Student: The target is an Entamoeba HAD hydrolase of family IA, variant 3, possibly just one domain of it.

Target sequence: MEAVLFDFNGTLIFDTPLHAFCWKEMAKRIRGTPLSEDEFKLLNGRTNKQLIEHILNKEISDEDAKKYAEEKENLYRTMLMKSDIKLCDGAINLFEALKKCNIPFTIATSSDWGNVQVFIQKYHLEEWFDIDKIIFNDFTFKGKPAPDIYLKASKKLGVSISHCIVFEDTISGIHSALSAGATPIGIASEMTVNELLQIKGCNLAIHTFNEITIEEMVDLIKNK

Starting 64-residue minibinder: MSKEEKEFQLKEQLQIYIDFINNGGSPEEAKEFIKFFDILSDELLERVEEMSLEEFVEFIESLL

The two are predicted to dock like this:
Amino acid sequence: MEAVLFDFNGTLIFDTPLHAFCWKEMAKRIRGTPLSEDEFKLLNGRTNKQLIEHILNKEISDEDAKKYAEEKENLYRTMLMKSDIKLCDGAINLFEALKKCNIPFTIATSSDWGNVQVFIQKYHLEEWFDIDKIIFNDFTFKGKPAPDIYLKASKKLGVSISHCIVFEDTISGIHSALSAGATPIGIASEMTVNELLQIKGCNLAIHTFNEITIEEMVDLIKNK
Amino acid sequence: MSKEEKEFQLKEQLQIYIDFINNGGSPEEAKEFIKFFDILSDELLERVEEMSLEEFVEFIESLL
Repeated sequence: MEAVLFDFNGTLIFDTPLHAFCWKEMAKRIRGTPLSEDEFKLLNGRTNKQLIEHILNKEISDEDAKKYAEEKENLYRTMLMKSDIKLCDGAINLFEALKKCNIPFTIATSSDWGNVQVFIQKYHLEEWFDIDKIIFNDFTFKGKPAPDIYLKASKKLGVSISHCIVFEDTISGIHSALSAGATPIGIASEMTVNELLQIKGCNLAIHTFNEITIEEMVDLIKNK
Repeated sequence: MSKEEKEFQLKEQLQIYIDFINNGGSPEEAKEFIKFFDILSDELLERVEEMSLEEFVEFIESLL
């Protein structure tokens, strides 16, 4: 095992309910009524533009979609900073174990720099992560399920992607890791362990980082 | 998982690749990922492999 790559949202912090709240609030502001639970389930995993077009029930320009998306992300940042959402149980212990073993690790997130700055500030990520090596959405590469984000992360760490573990919580993210040639471990923040294990190539899923050791990660790569 | 849950997860996987195409992803790459991840049955995979690009996009959208 040459490195560990962490997704952030839904993996290192369990913030999906906060994102859901922010979208329900955006729908209320835009159309006068919040998203229903069924609407949110249907729209989960779609782009910001697709969600806004559903709420408005019409197509909109990329410029207008960006304005609504910025309003939602500003609300999310404010709410996250005020929240008591902590790093997933066992995450800090894993970071310390990886450092002790001289195994490089970083974050690879679909979040933009504005959100990553909030993550750094709230969670003091500089204690464990080289901030310059965090891969975030800078709009220069294809998003998940494309392999691009994990290929960039392994290149940034100077390691072979085929010897990397990726922690991920979504179908799209697990597909991204697998298409890059990495070994995924599912985090059951929203999907169950059983649902994650149904994804072809996802052979291990856990609820928290207390359930995994470095030796198990090495064995998972070797038995691939 | 129930039959309904399996169908929902299948539709989620297909929607991922429609969104991939709609965001500038290659439809040829989407076909390869759909095949690699066993998203479609062997019968449907055989049909998809023979489709033109335009037929493929229309077919996948019709399943959603």

Where is the site?

Tutor: It spans the target's loop around P145, helical residues I171, S172, H175 and L178, and the stretch from M191 to K200. The binder faces it mainly with helices 1 and 2. All structures and effects here are computational predictions, not measurements. Each variant makes substitutions in the parent, the best binder so far, and is compared with it.

Student: Does F37Y leave the target bound more firmly than the parent does?

Tutor: No, less firmly, by prediction. In helix 2, F37 rests against the target's H175 and L178, while the variant cannot be placed with confidence. The added hydroxyl may be unwelcome beside the greasy leucine.

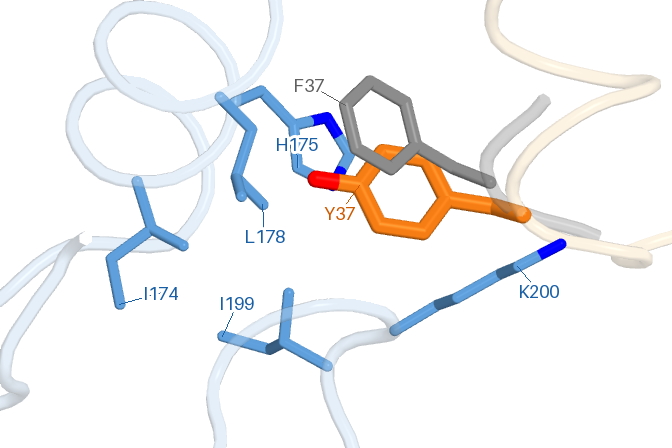
F37Y overlaid on the parent's pose near target H175 and L178, with the old side chain gray, the new one orange and the target blue. Dashes in these pictures mark polar contacts in a single prediction; the discussion ignores those that don't recur across predictions.

Student: What is the expected effect of I16V/F33W?

Tutor: Much stronger predicted binding, making this the parent. V16 in helix 1 keeps isoleucine's contacts with the target's P145, I171 and S172. In helix 2, position 33 moves from target S179 to P145 and A146, and binder Q9 also gains target Q198. A broad indole plausibly suits the proline loop, though either substitution could be responsible.

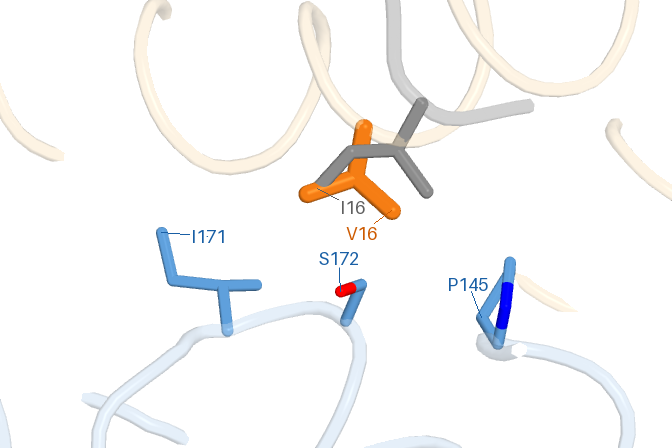
I16V beside target P145, I171 and S172.

Student: Would the binder bind better or worse after F8D/V16P?

Tutor: Far worse, the prediction says. In helix 1, F8 lies against the target's E195, whereas aspartate makes no lasting contact. P16 retains only target S172, and binder Q9 loses target Q198. Proline may distort the helix, and the new acid may be repelled by E195.

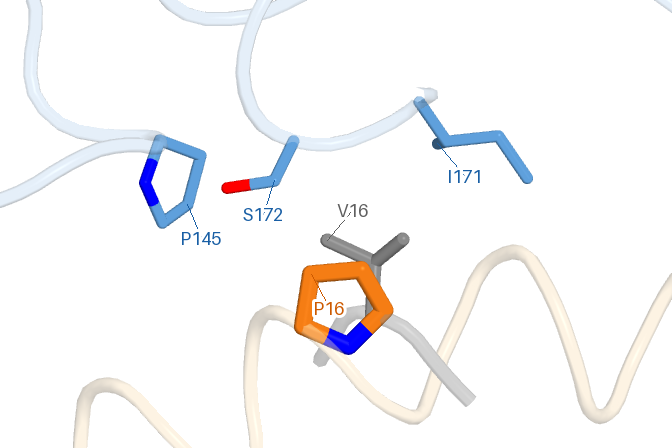
V16P near target P145, I171 and S172.

Student: Estimate whether Q9M improves, impairs or maintains binding.

Tutor: It likely improves it greatly, and becomes the parent. Q9 in helix 1 meets just the target's Q198, while methionine reaches M191 and E195 too. Its flexible, nonpolar chain seems suited to M191 and the carbon stems of the polar residues nearby.

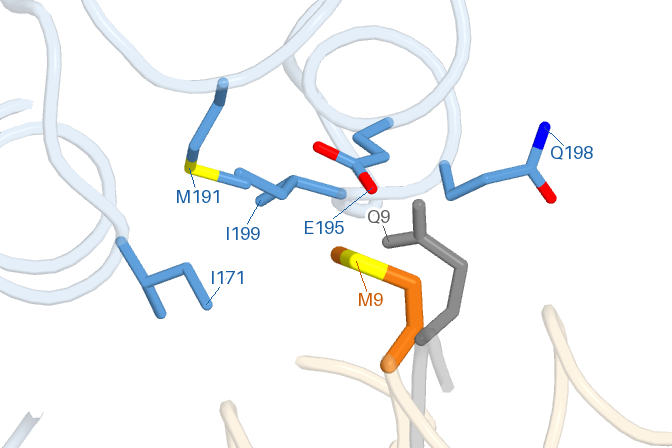
Q9M among target M191, E195 and Q198.

Student: How does V16I/F37E change binding?

Tutor: It sharply erodes predicted binding, and the binder docks differently. I16 keeps the target's P145 and I171 but trades S172 for H175. E37 gives up the ring's hold on target H175 and L178. Since the starting design accommodates I16, I suspect the charge replacing that ring.

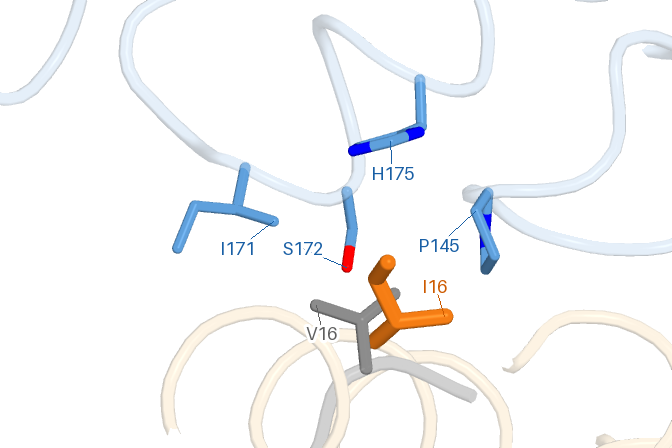
V16I near target P145, I171, S172 and H175.

Student: Is the target held more firmly with M1Q/F20I?

Tutor: No, far less firmly in the model, and in a different pose. At the binder's tip, glutamine loses methionine's contact with target Q198. In helix 1, I20 touches target P145 as F20 does. Perhaps a flat ring covers proline better than a branched chain, but the substitutions cannot be separated.

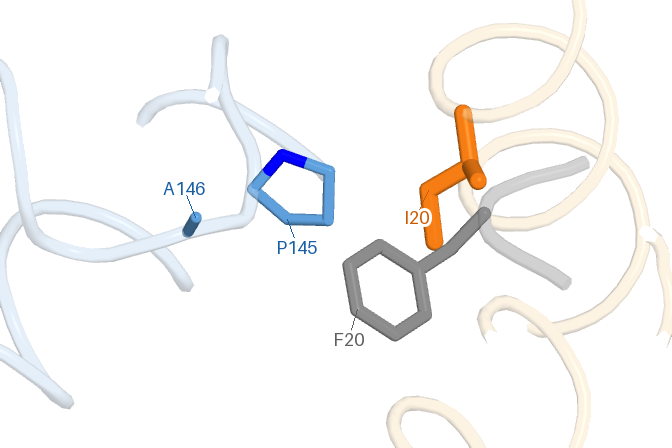
F20I beside target P145 and A146.

Student: What should I expect from M1Y/Y17T?

Tutor: Binding is expected to diminish greatly. Y17 in helix 1 lies against the target's P145 and H175 and hydrogen-bonds to the histidine, while the short threonine loses all of this. Binder W33 also leaves target P147, which it touches in the parent. Gains elsewhere apparently cannot compensate: Y1 adds target N194, M9 adds target I171 and I199, and binder E5 forms a backbone hydrogen bond with target Q198.

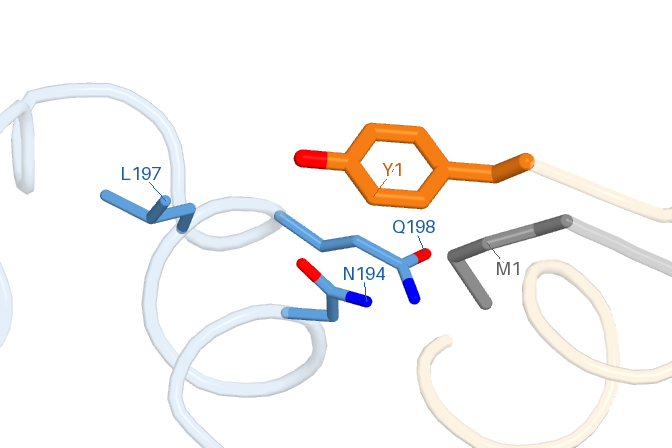
M1Y near target N194 and Q198.

Student: Better or worse with M9N/F37V?

Tutor: Much worse, as modelled. N9 keeps the target's Q198 but loses M191 and E195. V37 loses target L178 and only grazes H175. The target's K200 also loses its backbone hydrogen bond with binder F36 and its salt bridge with binder D38. Both replacements may simply be too short.

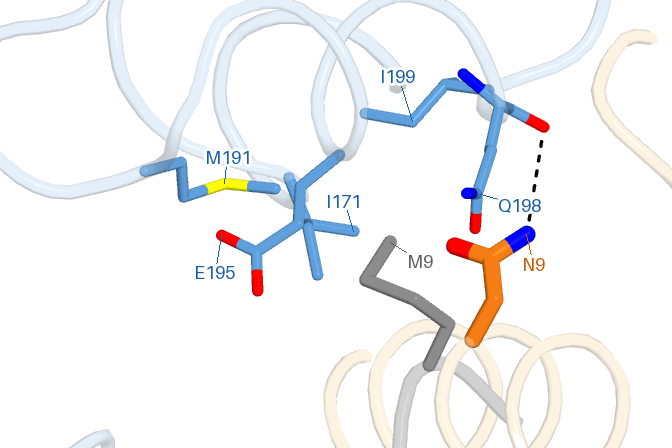
M9N near target M191, E195 and Q198.

Student: What is your estimate for V16A/N23E?

Tutor: It likely impairs binding severely, and no reliable pose emerges. Alanine may underfill the space V16 occupies among the target's P145, I171 and S172. N23 in helix 1 only brushes target T47, so the effect of a charge there is unclear.

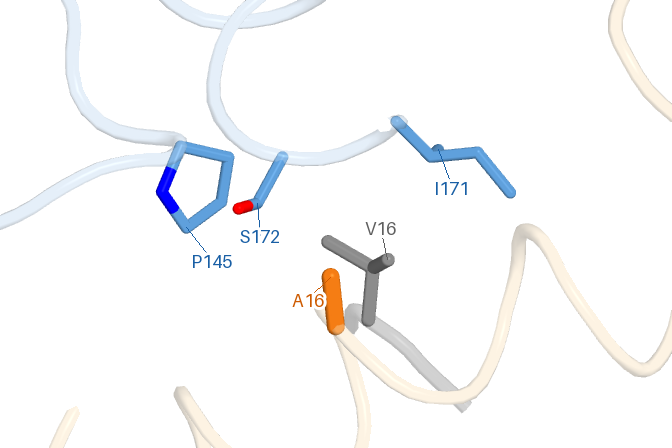
V16A overlaid on the parent's pose by target P145, I171 and S172.

Student: Briefly, what does Q15R/I39V do to binding?

Tutor: It erodes predicted binding heavily, and the pose shifts. Q15 in helix 1 skims the target's R46, so arginine brings positive charges together, which probably repel. In the loop after helix 2, valine loses isoleucine's faint contact with target H175.

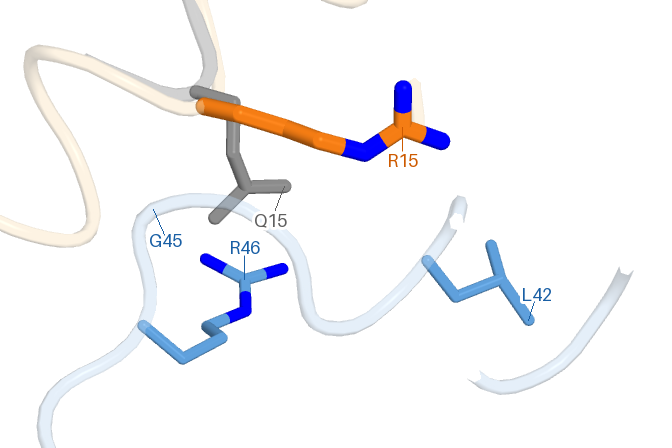
Q15R near target G45 and R46.

Student: Does W33Y/F37W give a firmer hold than the parent?

Tutor: No, a far weaker one is predicted, with no dependable placement. The parent's W33 covers the target's P145, A146 and P147, and its F37 meets H175 and L178. Tyrosine may cover too little or tryptophan may crowd its site, so aromatic rings need not be interchangeable.

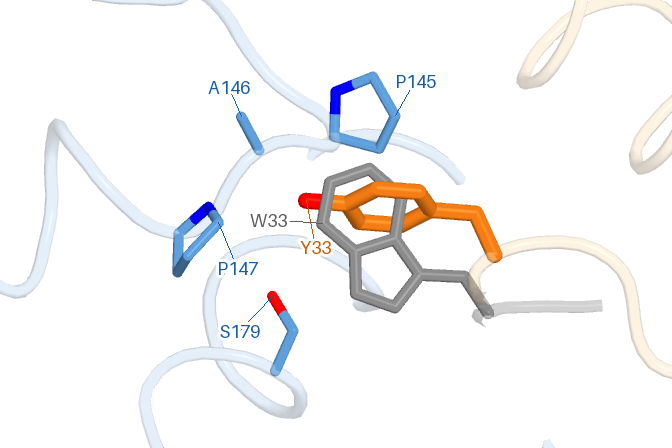
W33Y overlaid on the parent's pose by target P145, A146 and P147.

Student: What effect is expected from D19N/D38W?

Tutor: A large drop in predicted binding, with the pose left uncertain. D19 in helix 1 has only a glancing contact with target G45, but D38, just past helix 2, forms a salt bridge with target K200. Tryptophan cannot pair charges that way, a plausible cause, although both substitutions remove an acid.

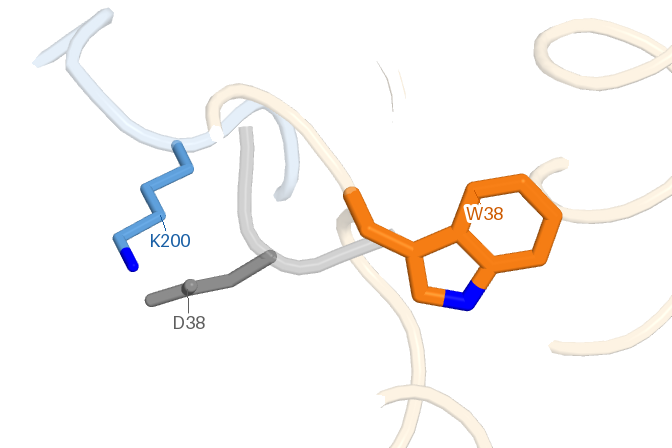
D38W near target K200.

Student: Would M1S/Q15R bind better or worse?

Tutor: Worse, going by the prediction. Serine hardly reaches the target's Q198, which M1 lies against, and R15 again sits near target R46. Binder M9 gains target I171, but that apparently does not offset the lost packing or the repulsion.

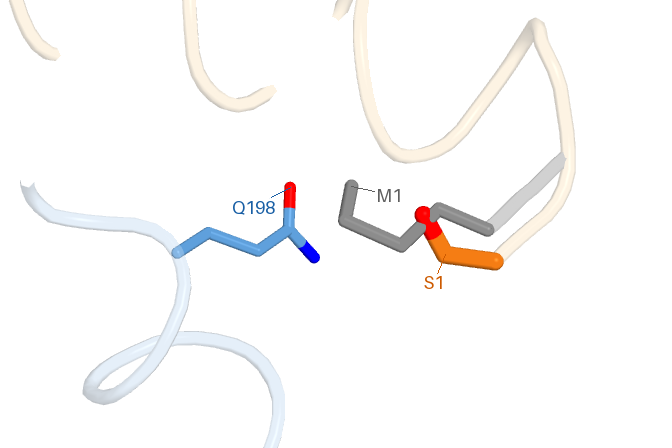
M1S beside target Q198.

Student: Does N23R/D38E improve, impair or maintain binding?

Tutor: It likely impairs it greatly, leaving no trustworthy pose. Glutamate keeps the charge that D38 offers the target's K200, but its extra length may spoil the geometry. Alternatively, arginine may fit poorly by target T47, where N23 makes light contact.

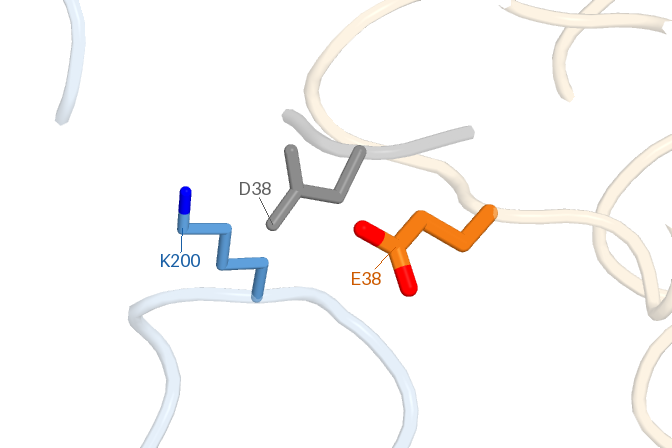
D38E overlaid on the parent's pose near target K200.

Student: How does binding change with F20W/W33F?

Tutor: Predicted binding falls steeply. W20 still meets the target's P145. F33 keeps target P145 and A146 but exchanges P147 for S179, and binder D38 loses its salt bridge to target K200. This fits a preference for tryptophan at 33, though added bulk at 20 could also hurt.

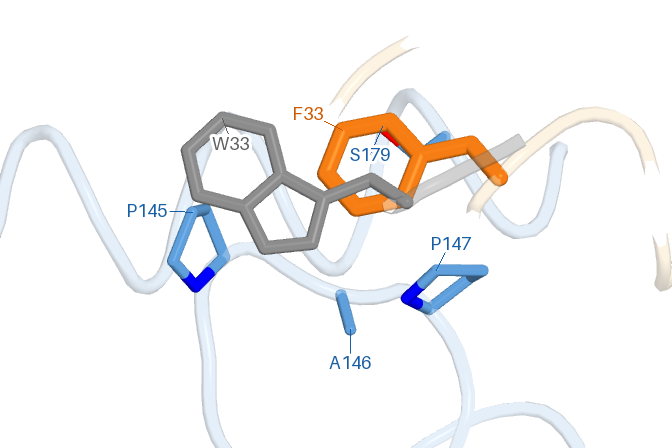
W33F near target P145, A146, P147 and S179, with the parent overlaid on the new pose.

Student: Is the target bound more firmly after E12R?

Tutor: No, less firmly in the prediction. E12 in helix 1 just grazes the target's I171. Arginine forms a salt bridge with target E195, but binder M9 loses target Q198. The new charge pair may come at the expense of neighbouring packing.

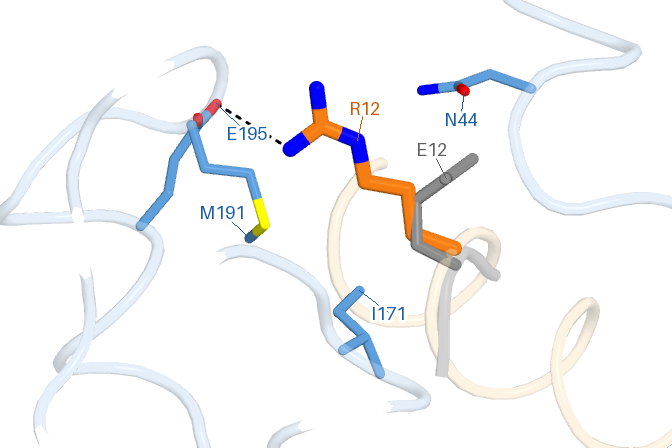
E12R near target I171, M191 and E195.

Student: What is the expected effect of F20Y/F36K?

Tutor: It is expected to enhance binding, and both substitutions are kept. Y20 lies against the target's P145 as phenylalanine does, and K36 in helix 2 preserves the backbone hydrogen bond to target K200. These unchanged contacts do not explain the gain.

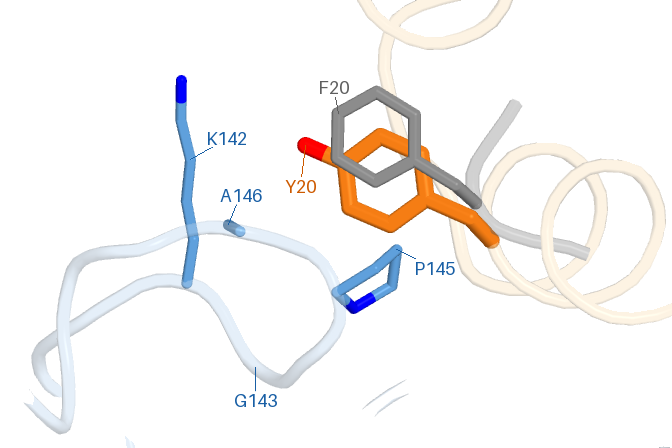
F20Y near target K142, G143, P145 and A146.

Student: Which design is best overall?

Tutor: That last variant, carrying Q9M/I16V/F20Y/F33W/F36K. It is predicted to bind far better than the start, with a confidently modelled interface.

Final sequence: MSKEEKEFMLKEQLQVYIDYINNGGSPEEAKEWIKKFDILSDELLERVEEMSLEEFVEFIESLL

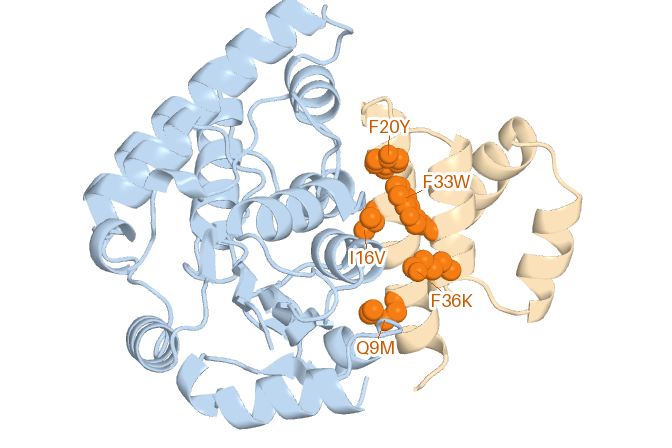
The final complex, with the target pale blue, the binder pale orange and side chains that differ from the start as orange spheres.

Student: So what does this target want from a binder?

Tutor: The predictions favor nonpolar and aromatic cover around the target's P145, I171 and H175. On the binder, that means valine at 16, tyrosine at 17 to hydrogen-bond with H175, tyrosine or phenylalanine at 20, tryptophan at 33, and phenylalanine at 37 against H175 and L178. Methionine at 9, against target M191, E195 and Q198, is the clearest individual gain. At the edges, the best design keeps M1 against target Q198 and salt bridges from E29 to target K142 and D38 to target K200.

The predictions disfavor tyrosine at 37 and arginine at 12, each tested alone. Paired substitutions also caution against other replacements at 37, shortening 9 or 17, proline or alanine at 16, altering D38, and placing a positive charge at 15 beside the target's R46.